# Minibinder substitutions against a bacterial PilZ domain protein

Target, a bacterial PilZ domain protein: MIDRTAVGFINTRRANRIDWDRPVSIVSPVLVSGHSINVSATGILVSLPRDPFLQVGTRVALAIPHMDGHATLTVRGNVVRVEHSPDDVLVAINLA

Starting minibinder, 88 residues: MSFWERLELVEDPEEREIGREFKKLYEEIVKKMREKGLEVGPSADDENASIKTVLVDFLIELGKLEDKELKRKFYRILRRWERFEARQ

In silico complex, binder last:
């Protein structure tokens, strides 16, 4: 049986994030399109189909289409985590 | 201090007015989100939030509501903000 204290601790961390699946692109320093996964008050997690070769600390520009694709919101942040998996590369970006 | 409280402290009066317009719209959006039982974004009452994450919250919430009037209001304020930023 899973320890209820450990589950509560995990849920507390996740309570600060909202699932959000939207097309997004890193447009600087490299151009790689992917999807957002979730967002918090300070950052965004994105999934990329290939390795962008970004190191922790790298400044990036993230482009988010809006207005049904007629406009783009571009936000800058820094990479705080890169996780490789068989299906994708997850990049956590601090926007604060 | 929340993101909205920080906006009231900016020196530029046009920036403060734009911030108030964003706040008014955000409150309207949140009200409609809650009336529909939809999860609101994480940012605007978080002391670590920035304009960047608050703008992302607007996109999330407007995407869920699919309300043309609220979208039009947001894009009008966003355009005003972008023009203000370009003059800095």
């Amino acid at each position: 049986m899973i320890d209820r204290t450990a589950v509560g601790f995990i849920n507390t961390r996740r309570a600060n994030r909202i699932d959000w699946d939207r097309p997004v692109s890193i447009v600087s320093p490299v151009l790689v399109s992917g999807h957002s996964i979730n967002v918090s008050a300070t950052g965004i997690l994105v999934s990329l189909p290939r390795d962008p070769f970004l190191q922790v600390g790298t400044r990036v520009a993230l482009a988010i289409p809006h207005m049904d694709g007629h406009a783009t919101l571009t936000v800058r942040g820094n990479v705080v985590r890169v996780e490789h998996s068989p299906d994708d590369v997850l990049v956590a970006i601090n926007l604060a | 201090m929340s993101f909205w409280e920080r906006l009231e402290l900016v020196e530029d009066p046009e920036e403060r007015e734009i911030g108030r317009e964003f706040k008014k719209l955000y409150e309207e959006i949140v009200k409609k989100m809650r009336e529909k039982g939809l999860e609101v974004g994480p940012s605007a009452d978080d002391e670590n939030a920035s304009i960047k994450t608050v703008l992302v919250d607007f996109l999330i919430e407007l995407g869920k509501l699919e309300d043309k009037e609220l979208k039009r209001k947001f894009y009008r304020i966003l355009r005003r903000w972008e023009r203000f930023e370009a003059r800095q």

The site spans several target strands and adjoining loops. Binder helix 3 lays Leu55, Val56, Leu59 and Ile60 across a largely hydrophobic patch formed by target Trp20, Val39, His66 and Leu73, while binder Lys52 and Thr53 hydrogen bond to the target backbone. The preceding binder loop reaches target Ile18 and Ala41, and helix 4 meets target His66 and Met67.

All structures and substitution effects are inferred by computation, not measured.

## 1. Leu78 to Val

If Leu78 to Val is tested, it should come out behind the starting design. This helix 4 leucine only grazes target His66, yet the valine candidate cannot be placed reliably on the target. So light a contact does not explain the loss.

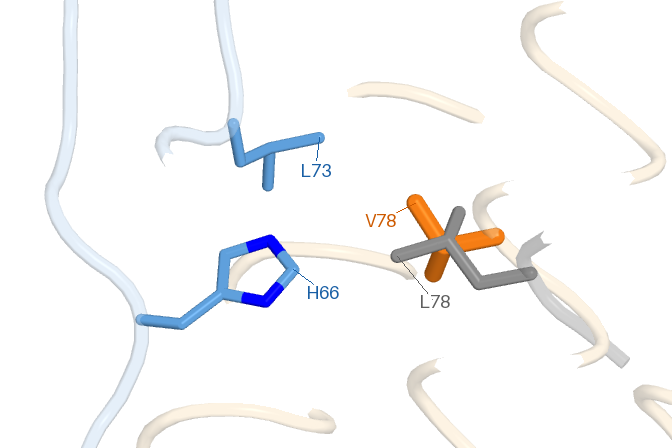
Leu78 to Val near target His66 and Leu73, with the old side chain gray, the new one orange and target residues blue. These views use one predicted model apiece and draw its polar contacts as dashes; only those that persist from model to model count as bonds in the text.

## 2. Val56 to Ala

When you put Val56 to Ala into the binder, predicted affinity falls. Valine rests against target Trp20 and Val39. Alanine yields no dependable bound structure, probably because its lone methyl group leaves that patch underfilled.

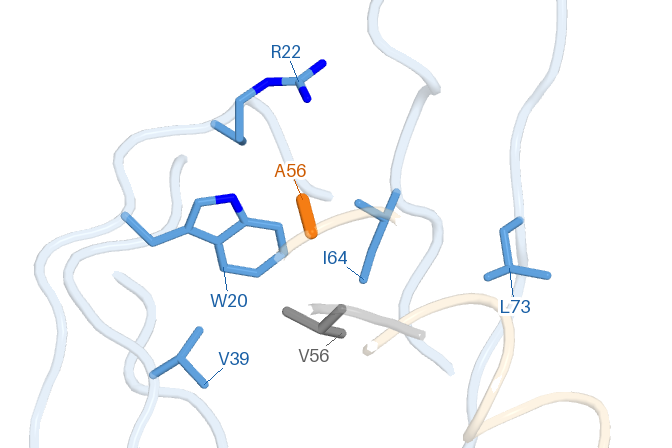
Val56 to Ala near target Trp20, Val39 and Ile64.

## 3. Leu59 to Val and Ile60 to Thr

Carrying Leu59 to Val and Ile60 to Thr, the binder is predicted to interact more weakly than the starting design. Both original residues touch target Trp20, with Leu59 also reaching His66 and Leu73, and Ile60 reaching Val39. Placement becomes uncertain, plausibly from lost hydrophobic surface, but neither substitution can be blamed alone.

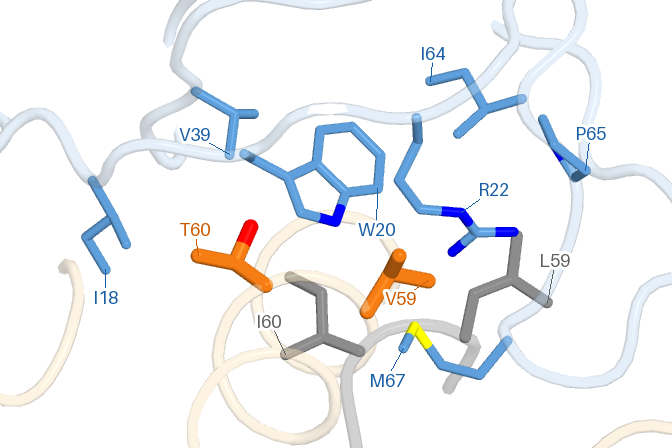
Leu59 to Val and Ile60 to Thr near target Trp20, Val39 and Ile64.

## 4. Val56 to Ile

Think of Val56 to Ile as an upgrade to predicted binding. Isoleucine keeps the contacts with target Trp20 and Val39 and adds Ile64, suggesting that its extra carbon fills spare hydrophobic space. This candidate becomes the best design so far.

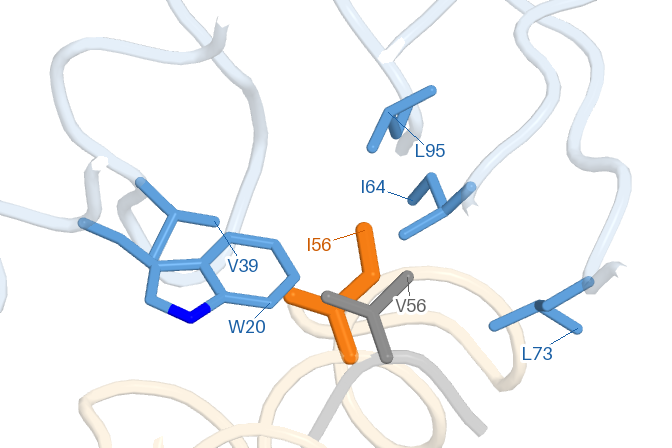
Val56 to Ile near target Trp20, Val39 and Ile64.

## 5. Ile56 to Glu

Per the prediction, Ile56 to Glu probably impairs recognition of the target severely. No convincing complex emerges. Burying a carboxylate among target Trp20, Val39 and Ile64 would likely strip away its water without supplying a partner charge, and Ile56 stays.

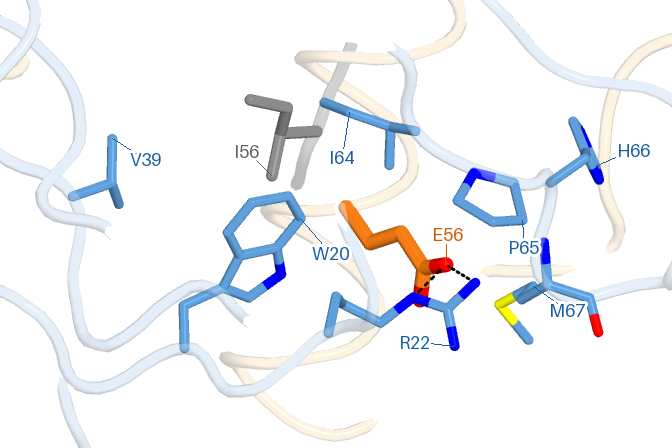
Ile56 to Glu near target Trp20, Val39 and Ile64.

## 6. Ile60 to Val

For Ile60 to Val, the computed verdict is destabilizing for binding. Both side chains touch target Trp20, though the shorter valine may cover it less well. Binder Lys52 also ends up near target Arg59, a potentially repulsive pairing. Ile60 is kept.

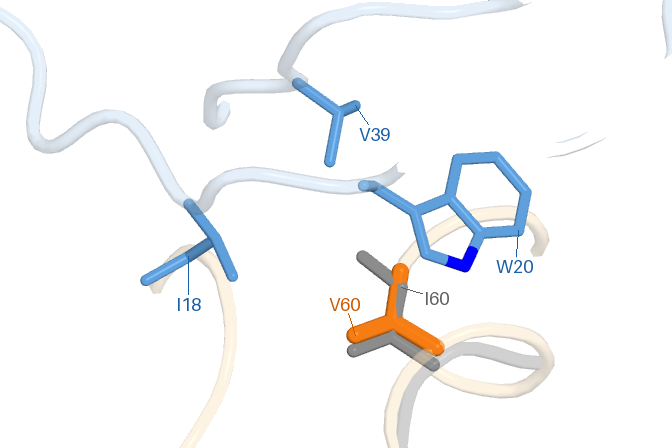
Ile60 to Val near target Ile18, Trp20 and Val39.

## 7. Ala49 to Tyr

If Ala49 to Tyr is tested, it should come out far behind the best design so far. Ala49, in the loop before helix 3, just brushes target Ala41. Tyrosine leaves the binding arrangement unresolved, perhaps because the loop has no room for a ring.

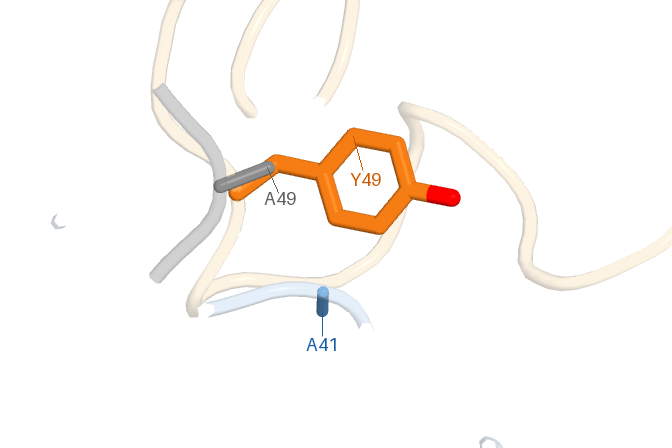
Ala49 to Tyr beside target Ala41.

## 8. Arg79 to Leu

When you put Arg79 to Leu into the binder, expected affinity drops. Neither residue makes a lasting target contact from this helix 4 position, so the effect may be indirect. Elsewhere, binder Pro42 loses target Val39, and binder Lys52 approaches the likewise positive target Arg59.

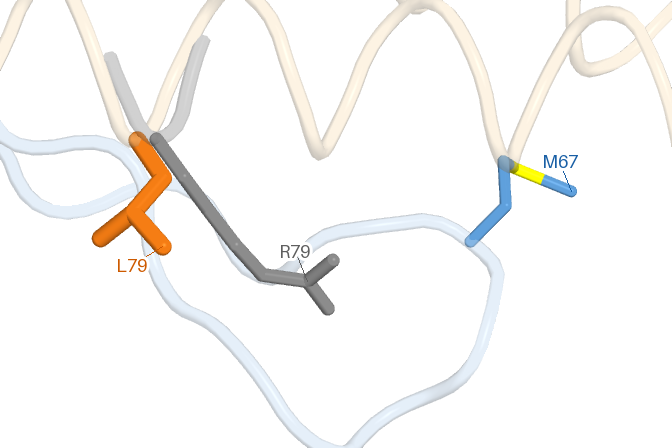
Arg79 to Leu, shown with target Met67.

## 9. Ala49 to Asn

Carrying Ala49 to Asn, the binder forms a much weaker modelled interaction than the best design so far. A polar amide replaces the methyl beside target Ala41, and no trustworthy pose results. The difficulty here apparently extends beyond aromatic rings.

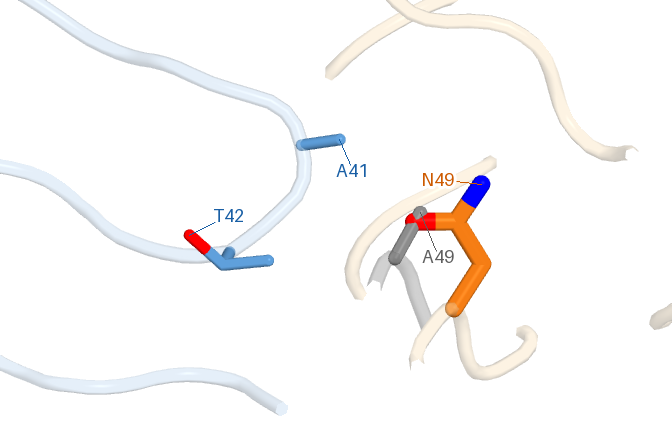
Ala49 to Asn near target Ala41 and Thr42.

## 10. Ala49 to Val

Think of Ala49 to Val as a large downgrade to predicted binding. Valine keeps the position next to target Ala41 nonpolar, yet the binder finds no clear seat. Size or backbone preference therefore seems a likelier cause than polarity.

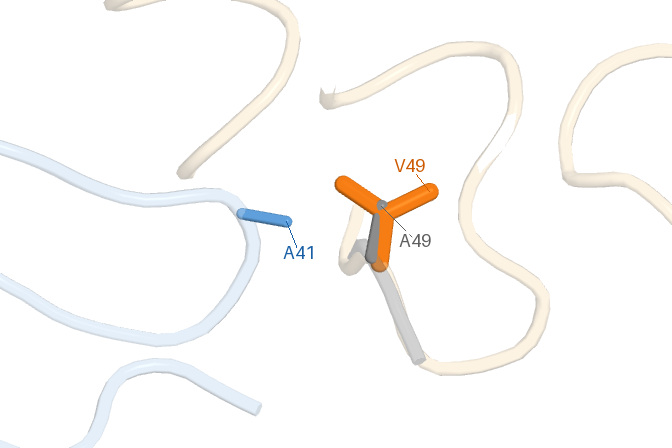
Ala49 to Val beside target Ala41.

## 11. Glu82 to Asp

As modelled, Glu82 to Asp probably impairs recognition of the target. Neither acid engages the target consistently from helix 4, although binder Glu39 loses its contact with target Ile18. Aspartate's poorer fit to helices might contribute, but the contacts give no direct explanation.

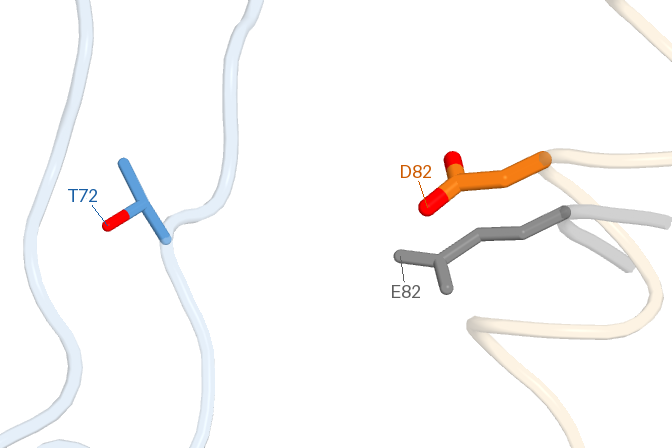
Glu82 to Asp, shown with target Thr72.

## 12. Leu59 to Ser

For Leu59 to Ser, the predicted verdict is strongly destabilizing for binding. Leucine bridges target Trp20, His66 and Leu73, whereas the serine candidate has no well-defined pose. A small polar side chain presumably cannot cover those rings and the neighboring leucine.

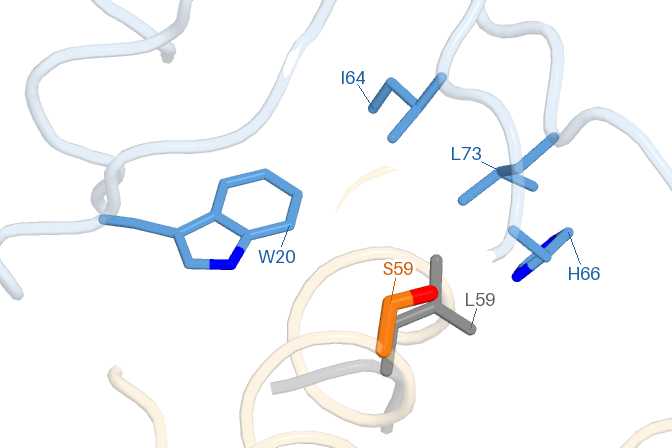
Leu59 to Ser near target Trp20, Ile64, His66 and Leu73.

## 13. Ala49 to Thr

If Ala49 to Thr is tested, it should trail the best design so far by a wide margin. The complex is again uncertain. Every replacement tried here is larger than alanine, which suggests a tight space or constrained loop, since the faint contact with target Ala41 explains little.

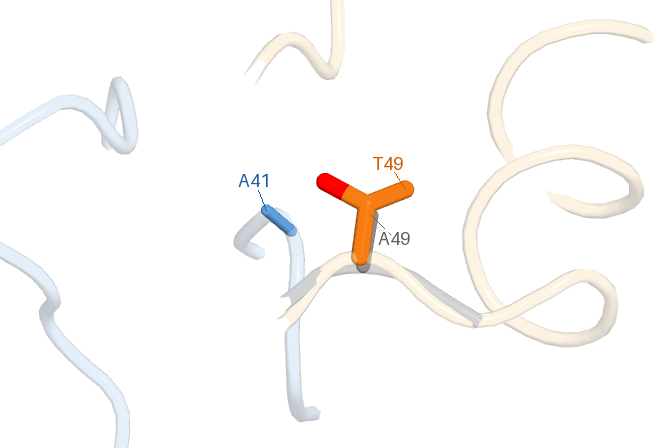
Ala49 to Thr beside target Ala41.

## 14. Ile56 to Phe and Tyr75 to Asn

When you put Ile56 to Phe and Tyr75 to Asn into the binder, predicted affinity falls sharply, and no reliable complex remains. Phenylalanine may crowd target Trp20, Val39 and Ile64. On helix 4, asparagine may forfeit tyrosine's hydrogen bond to target His66 and its packing against His66 and Met67. The two effects cannot be separated, and neither substitution is kept.

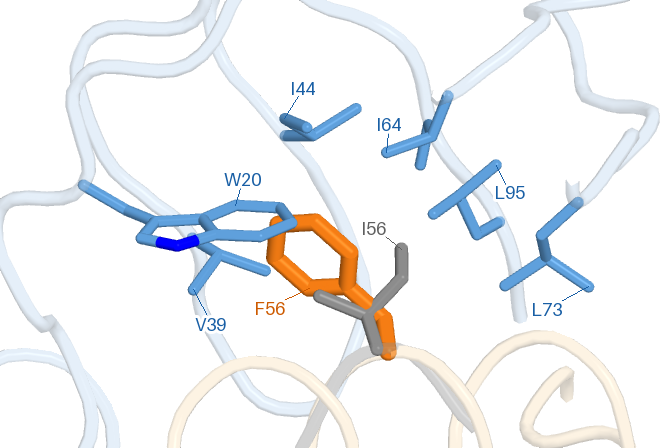
Ile56 to Phe, with the candidate laid onto the earlier design's pose, near target Trp20, Val39 and Ile64.

## 15. Lys52 to Tyr

Carrying Lys52 to Tyr, the binder forms a stronger predicted interaction than the best design so far. From helix 3, lysine touches target Val75 and Leu95 and hydrogen bonds to the backbones of Arg76 and Leu95. Tyrosine gives up those bonds and lies against target Val75 and Arg76.

Binder Ile56 also gains target Val75 and binder Leu78 gains target Leu73, while binder Glu39 loses target Ile18. Broader packing, perhaps helped by removing a positive charge near target arginines, appears to outweigh the losses. Tyr52 is carried forward with Ile56.

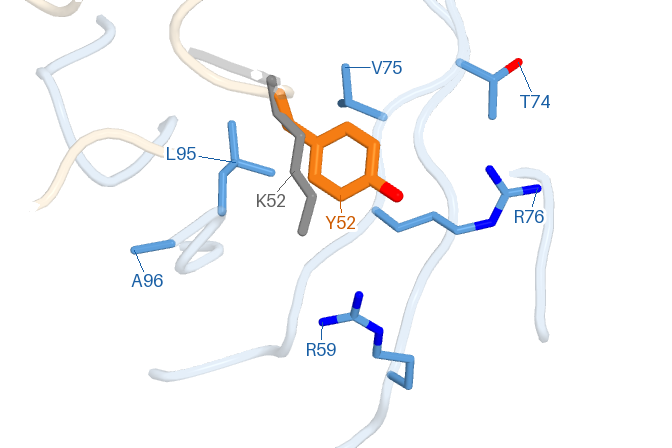
Lys52 to Tyr near target Arg59, Val75, Arg76 and Leu95.

## 16. Gly41 to Met and Ser43 to Ala

Think of Gly41 to Met with Ser43 to Ala as an upgrade to modelled binding. In the binder loop, glycine scarcely reaches target Ile18, whereas methionine sets a hydrophobic side chain against it. Alanine retains serine's contact with target Ala41, and binder Pro42 loses target Ile18 and Ser40. The methionine contact is a plausible reason for the gain, but neither substitution is tried alone. Both are kept.

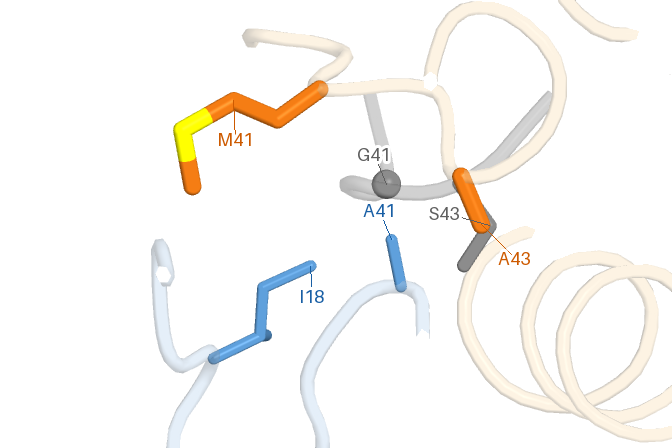
Gly41 to Met and Ser43 to Ala near target Ile18 and Ala41, with the old binder laid onto the new pose.

## The final design

The best design overall combines Gly41 to Met, Ser43 to Ala, Lys52 to Tyr and Val56 to Ile. It is predicted to bind far better than the starting design, with a confidently modelled interface.

Final sequence: MSFWERLELVEDPEEREIGREFKKLYEEIVKKMREKGLEVMPAADDENASIYTVLIDFLIELGKLEDKELKRKFYRILRRWERFEARQ

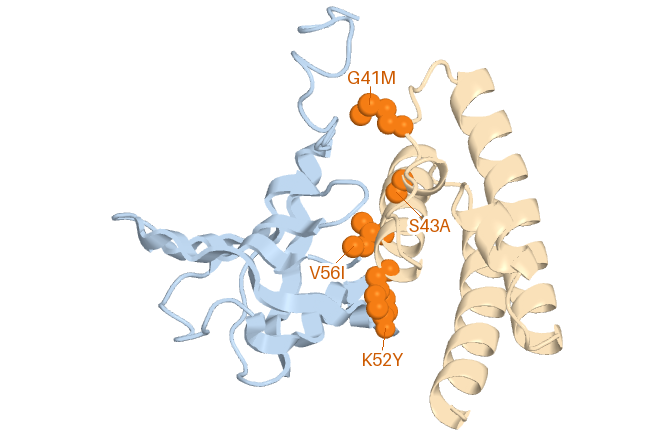
The whole final complex, with the target pale blue, the binder pale orange and side chains that differ from the start as orange spheres.

## What this target wants from a binder

The predictions favor closely fitted hydrophobic side chains on binder helix 3. Isoleucine is the best residue tried at 56, reaching target Trp20, Val39, Ile64 and Val75, while binder Leu59 and Ile60 help cover Trp20. Tyrosine is preferred to lysine at 52, against target Val75 and Arg76. On helix 4, the favored design retains Tyr75 against target His66 and Met67, and Leu78 against target Leu73.

In the binder loop, the predictions favor alanine at 49, and Met41 with Ala43 as a pair against target Ile18 and Ala41. Binder Ser50 and Thr53 hydrogen bond to the backbones of target Leu95 and Ala41 respectively, though neither position is varied.

They disfavor a smaller or acidic residue at 56, a small polar one at 59, shortening at 60 or 78, and added bulk at 49. Binder Arg79 and Glu82 also fare better than their tried replacements, so a position without a lasting target contact is not necessarily free to change.